Scientist: The target is a MobA-like NTP transferase domain-containing protein from unclassified Euryarchaeota: MMIMTTYVILAGGKSSRMKQDKSMMKRGTNRIYQLCKSMGKSSIITLCGDESRIDFFEGEVWPDPTGLRGALDVIKWCFNNIEDRIQLIPCDAFNLEKEALRWLDTFDNATPVDYLGNRQPLLSVISDKEKIDFSANDIRGLFSNIPSVVNEKIAGQFNNFNTEDDLSKLGQSSS

The starting nanobody, numbered sequentially, is: QVQLVESGGGLVQPGRSLRLSCAASGYTIRLRRLAWYRQAPGKQRELVASIIGDGDTKYADSVKGRFTISRDNGKNTVYLQMNSLKPEDTAVYYCNVGGNLYWGQGTQVTVSS

Backbone model:
Amino acid sequence: MMIMTTYVILAGGKSSRMKQDKSMMKRGTNRIYQLCKSMGKSSIITLCGDESRIDFFEGEVWPDPTGLRGALDVIKWCFNNIEDRIQLIPCDAFNLEKEALRWLDTFDNATPVDYLGNRQPLLSVISDKEKIDFSANDIRGLFSNIPSVVNEKIAGQFNNFNTEDDLSKLGQSSS
Amino acid sequence: QVQLVESGGGLVQPGRSLRLSCAASGYTIRLRRLAWYRQAPGKQRELVASIIGDGDTKYADSVKGRFTISRDNGKNTVYLQMNSLKPEDTAVYYCNVGGNLYWGQGTQVTVSS
């Protein structure tokens, strides 16, 4: 298969001003970057938000273009400016593993559904940019025309954590 | 393998212009982030200009209105047009692609009377 996929790691959101510290964001992004590298020949781009954060991350790192406001605008920009098939990955996808990325590679356009039954738009894979609703006012709407895909065996890999409390709640196999 | 080759530096008088070029090979520059940085003796390397996507640019305050970054996708080359040069612009100028990923060897720009 000759499809070129660009993995876009979303590491520039306003979460940096929340209770989460910079080291947690760096560790999460670094893990995702290494996971993407393990997939082989695909291109990997980390969107770091502010220009001052370019040095935080490994590999190819892009700050936000001037004038864009928030994750919605940045993601719309990505679909207009990255010609390849895009796999989005948020930096807080702590449960994501290679198996899930391999599975997502089998779809042209898909939004995975997590263990709780929720769509995870920031883990969407998109080949056909015309399917994106660029008129949408939120991220959920942006992907409203993208089919949901379900794999019950790996659905937990699509859960993400927004806080340390969320991480504790999801750690059923406590250590 | 990625190679970046800068050219166009030199010695010029204040008020004059120079155009720097950076030819890339092994890395397709179309739509990607490209940047020029500079480093004066004894100073930290600083961002001069960057371009990303379909023409979104950023400039250091000290060069706004005088410098213009551009790219030629057909030649896989990024440019820095430097007008109204000042002695403070004296530095080694580095081409950069991919954030911290790839750097050229640098080209010297010296502005003095």

All structures and outcomes here are computed, and none has been measured.

Binder R30 forms a salt bridge with target E83. I'm considering ordering R30→K. Is it predicted to bind better or worse than the starting template?

Colleague: Neither, it's about the same. Lysine keeps the bridge, so either positive side chain seems to serve.

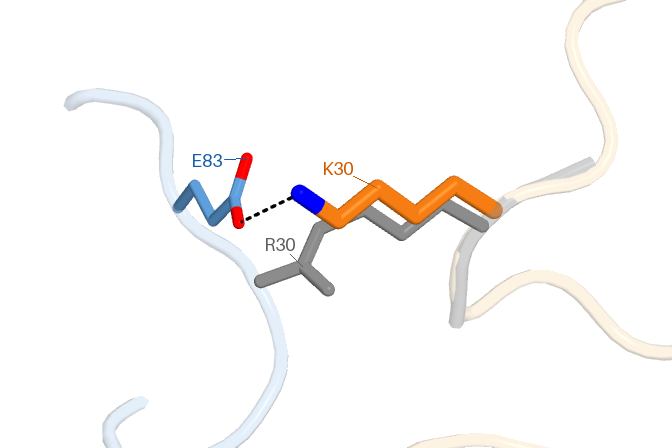
R30→K beside target E83, with the old side chain gray, the new one orange and the target blue. Throughout, dashed lines are the polar contacts of just the one model drawn; the text goes by what most predictions agree on, which may be fewer bonds.

Scientist: Binder R33 pairs with target E51 and rests against target W62 and P63. Does R33→Y retain less affinity than the template?

Colleague: No, it's predicted to hold more, and becomes the template. Tyrosine gives up the salt bridge but keeps W62 and P63 and adds target I54. An aromatic ring probably suits this nonpolar patch better than a charge.

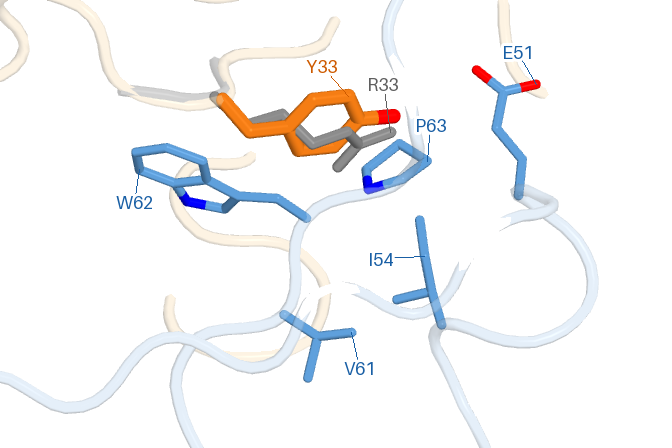
R33→Y with target E51, I54, V61, W62 and P63.

Scientist: Back at the binder arginine that pairs with target E83, where does R30→G land relative to the template?

Colleague: Below it in predicted affinity. Glycine makes no lasting contact, and binder Y27 and L31 lose packing on target E60 and E83, respectively. New contacts from binder R32 and N100 apparently don't compensate.

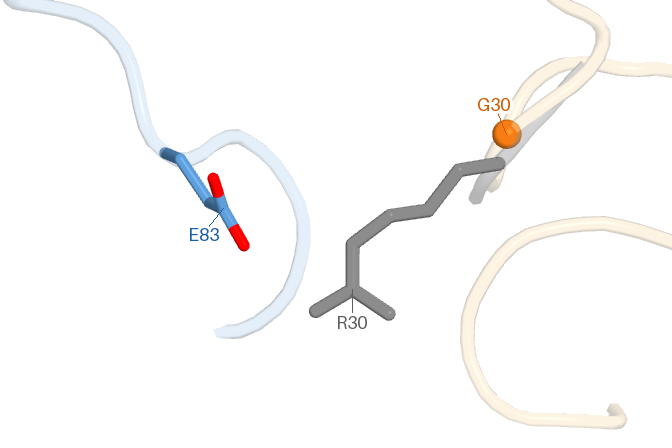
R30→G beside target E83.

Scientist: True or false: R30→N, replacing that same partner of target E83, would boost affinity.

Colleague: False; predicted affinity goes down. Asparagine is polar but finds no steady partner. Taken with lysine and glycine, this suggests the position needs a long, positive side chain.

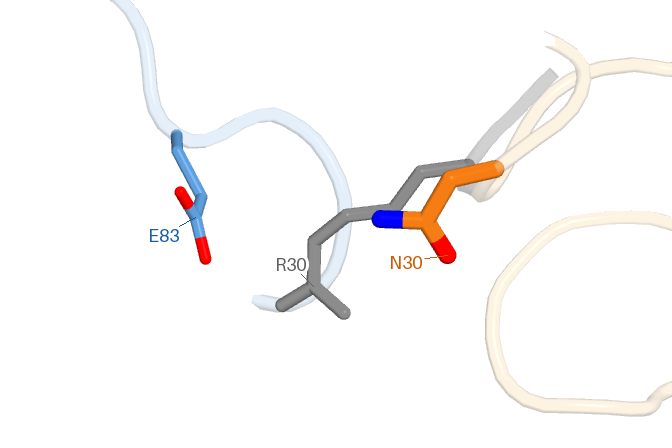
R30→N beside target E83.

Scientist: Binder Y27 packs and hydrogen-bonds with target E60, while binder I52 touches target W62, P65 and W77. Is Y27→L with I52→V a stronger binder than the template, or a weaker one?

Colleague: A weaker one, as modelled. Leucine lets go of E60, valine keeps only W62, and binder R30 and L31 lose target E83. Both side chains may be too short, but their effects can't be separated.

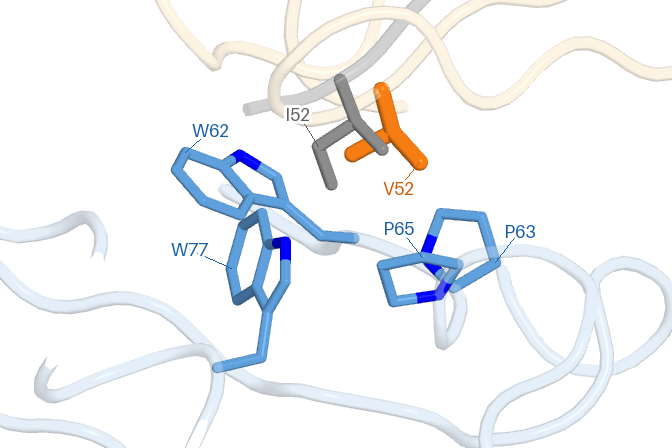
I52→V with target W62, P63, P65 and W77.

Scientist: Binder D56 lies against target P65 and hydrogen-bonds to the backbone of target T66. Would D56→H bind better or worse?

Colleague: Neither, by prediction, so the template stays. Histidine keeps P65 and loses the bond, perhaps offset by new contacts, including one from the backbone of binder T57 to T66.

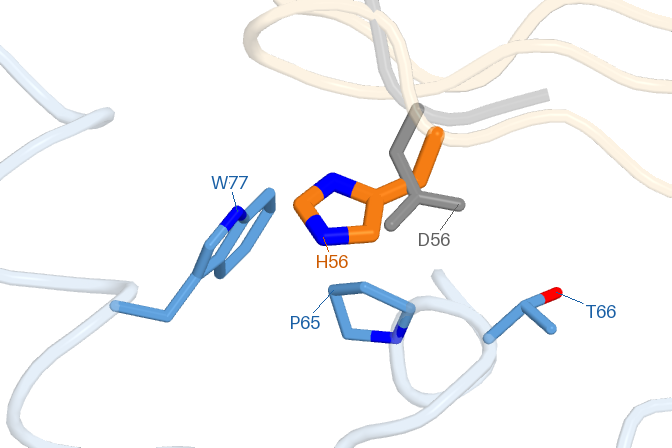
D56→H with target P65, T66 and W77.

Scientist: Binder G55 has no regular contact with the target. Does G55→D retain less affinity?

Colleague: No, it's expected to retain about the same, and isn't carried forward. Aspartate doesn't engage the target either, which is probably why.

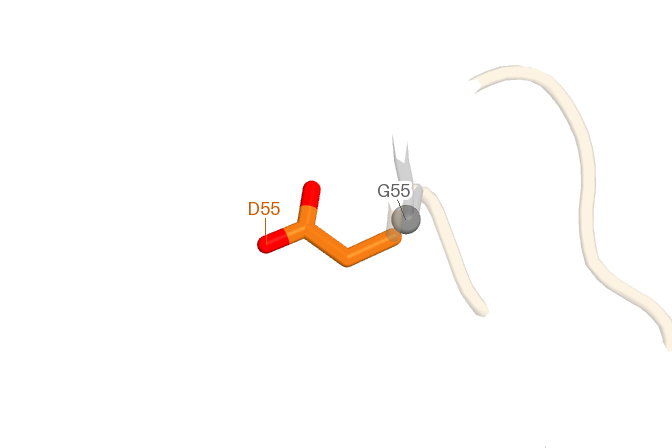
G55→D on the binder, with no target residue near enough to draw.

Scientist: Binder I52 sits against target W62, P65 and W77. Where does I52→L land?

Colleague: Above the template in the predictions, and it takes over that role. Leucine keeps P65 and W77 but leaves W62, and binder Y27 loses packing on target E60. Meanwhile, binder D54 gains packing and a hydrogen bond with W77. Leucine's different branching may let the CDR2 loop settle better there.

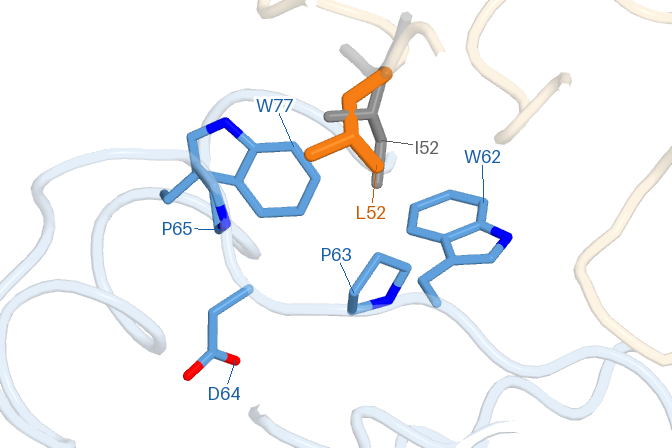
I52→L with target W62 through P65 and W77.

Scientist: Binder G98 shares a backbone-to-backbone hydrogen bond with target V61. True or false: G98→N would raise affinity.

Colleague: False; computed affinity falls sharply. Asparagine touches target E60, but the backbone bond disappears, as does binder S50's bond to target E51. A side chain here probably keeps the two backbones apart.

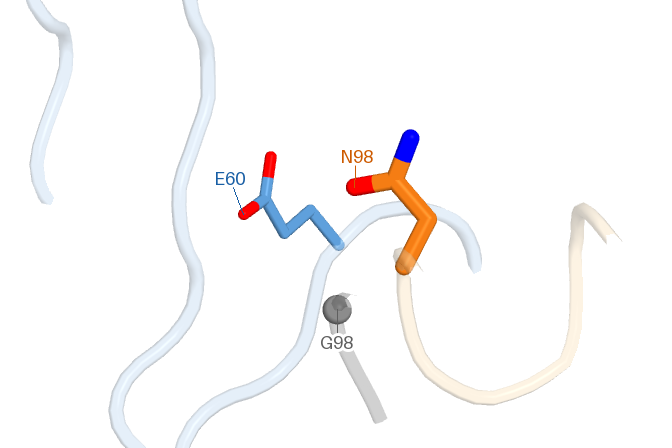
G98→N beside target E60.

Scientist: Binder L52 contacts target P65 and W77. Which describes L52→P, stronger or weaker?

Colleague: Far weaker, by prediction. Proline only grazes target P63 through T66. Despite some gains elsewhere, binder Y33 loses target W62, and binder R30 and L31 lose target E83. The rigid ring likely lacks reach and may distort the loop.

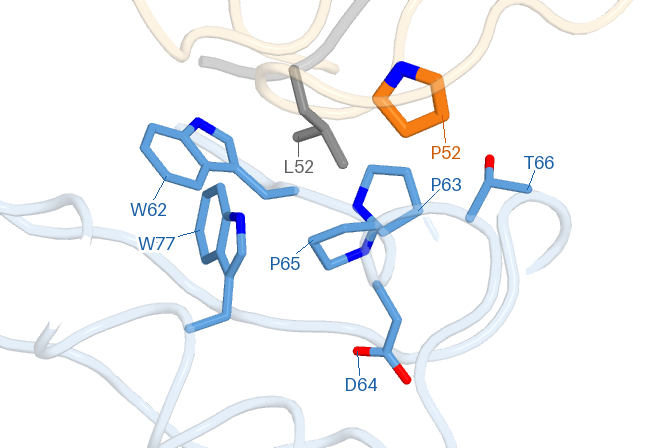
L52→P with target W62 through T66 and W77.

Scientist: Binder L31 leans on target E83, and binder S50 hydrogen-bonds to target E51. If I order L31→Y with S50→A, should I expect better or worse binding?

Colleague: Much worse; predicted binding drops steeply. The nanobody can't be placed reliably on the target, so no contacts explain the result or single out either mutation.

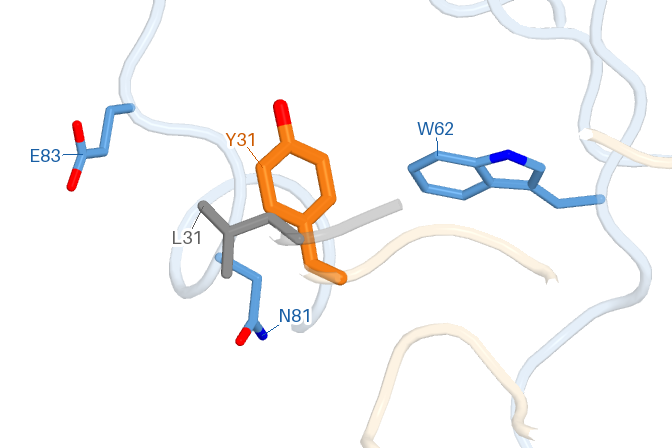
L31→Y with target W62, N81 and E83.

Scientist: In this template, binder D56 touches target P65 and T66 and hydrogen-bonds to the latter's backbone and side chain. Does D56→M retain less affinity?

Colleague: Yes, it's predicted to retain less. Methionine keeps the packing without the bonds. Binder K58 trades target D64 and T66 for a salt bridge to target E51, which binder S50 releases. Since histidine also drops a T66 bond without harm, methionine's long nonpolar chain or these wider shifts may matter more.

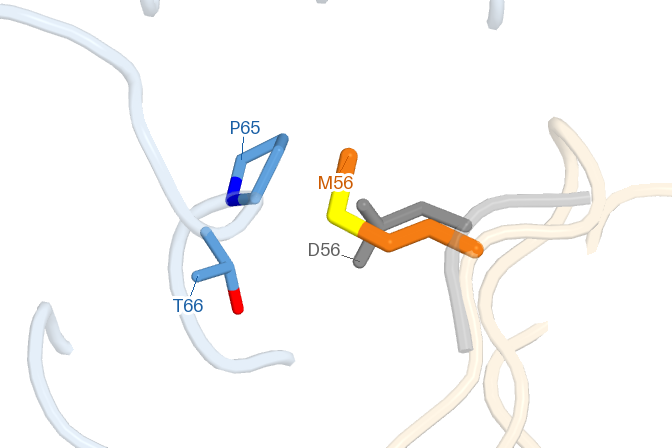
D56→M with target P65 and T66.

Scientist: Binder D54 hydrogen-bonds to target W77 and touches both it and target N81. Binder L101 rests on target G59 and E60. Where does D54→L with L101→I land?

Colleague: Below the template, as computed. Isoleucine keeps the same partners, while leucine packs against N81 and bonds to it through its backbone, but loses W77. That loss is a plausible cause, though neither mutation appears alone.

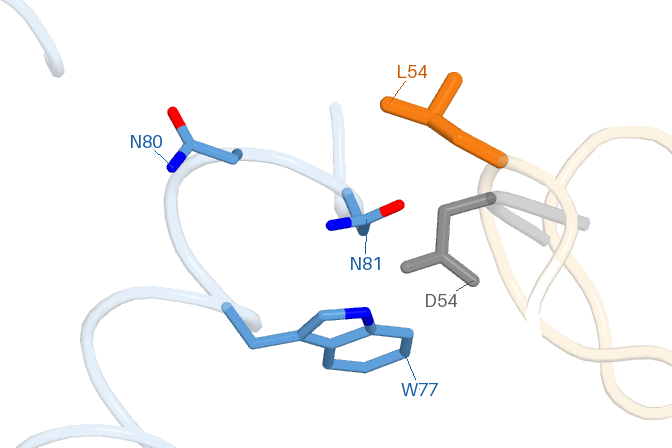
D54→L with target W77, N80 and N81.

Scientist: Binder L52 meets target P65 and W77, and binder D56 holds target P65 and T66. True or false: L52→W with D56→T would boost affinity.

Colleague: True, predicted affinity goes up, making this the template. Tryptophan spans target P63, D64, P65 and W77 and hydrogen-bonds to the P63 backbone, while threonine simply rests on T66. Among other shifts, binder L47 and K58 replace binder S50 at target E51, and binder G99 gains a backbone bond to target V61. The broad ring seems to suit this surface, but the result belongs to the pair.

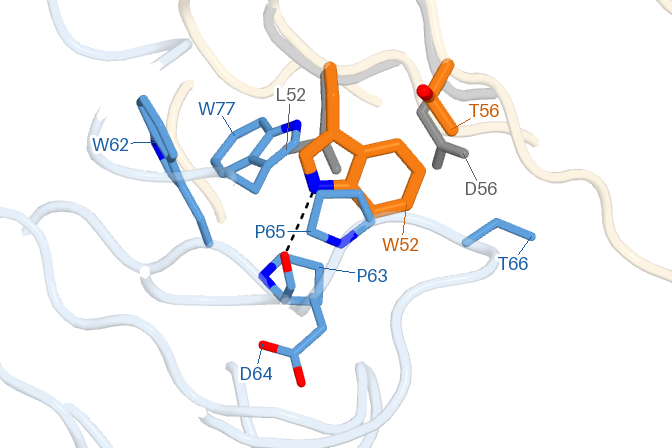
L52→W and D56→T with target W62 through T66 and W77.

Scientist: Binder W52 now covers target P63 through P65 and W77. Is W52→I stronger or weaker than the template?

Colleague: Much weaker in the predictions. Isoleucine touches target W62, P65 and W77 but cannot make the P63 bond. Binder D54 also loses W77, and binder G99 loses target V61. With binder T56 unchanged, this points to the tryptophan itself, probably both its breadth and its ring NH.

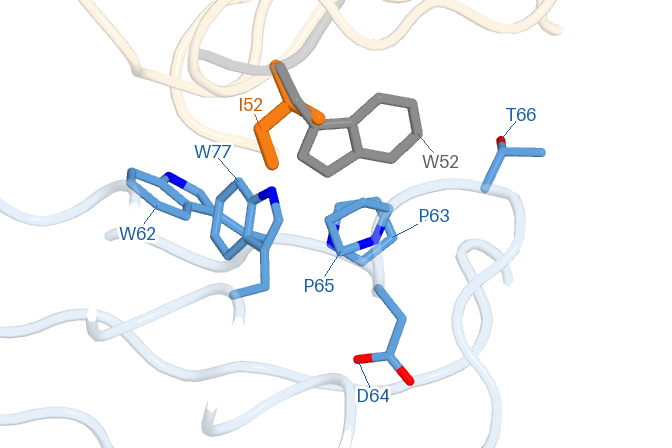
W52→I with target W62 through T66 and W77.

Scientist: Which design comes out best overall?

Colleague: The one carrying R33→Y, I52→W and D56→T, which has a confidently modelled interface and is predicted to bind far better than the start: QVQLVESGGGLVQPGRSLRLSCAASGYTIRLRYLAWYRQAPGKQRELVASIWGDGTTKYADSVKGRFTISRDNGKNTVYLQMNSLKPEDTAVYYCNVGGNLYWGQGTQVTVSS

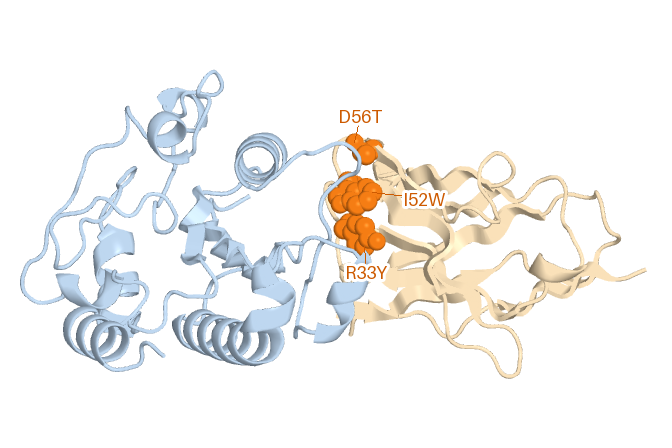
The final complex, with the target pale blue, the binder pale orange and the side chains changed from the start as orange spheres.

Scientist: So what does this target want from a binder?

Colleague: The predictions favor aromatics against target W62 through P65 and W77: tyrosine at binder position 33 and tryptophan at 52. They also favor arginine or lysine at binder 30 for target E83, and glycine at binder 98 for backbone pairing with target V61. Binder Y27, L31 and D54 look worth keeping, though that evidence comes from paired mutations. Binder 55 accepts aspartate, and 56 accepts histidine or, alongside the tryptophan, threonine.

In the binder, the predictions argue against short, uncharged residues at 30, proline or smaller aliphatic side chains in place of tryptophan at 52, methionine at 56 and asparagine at 98.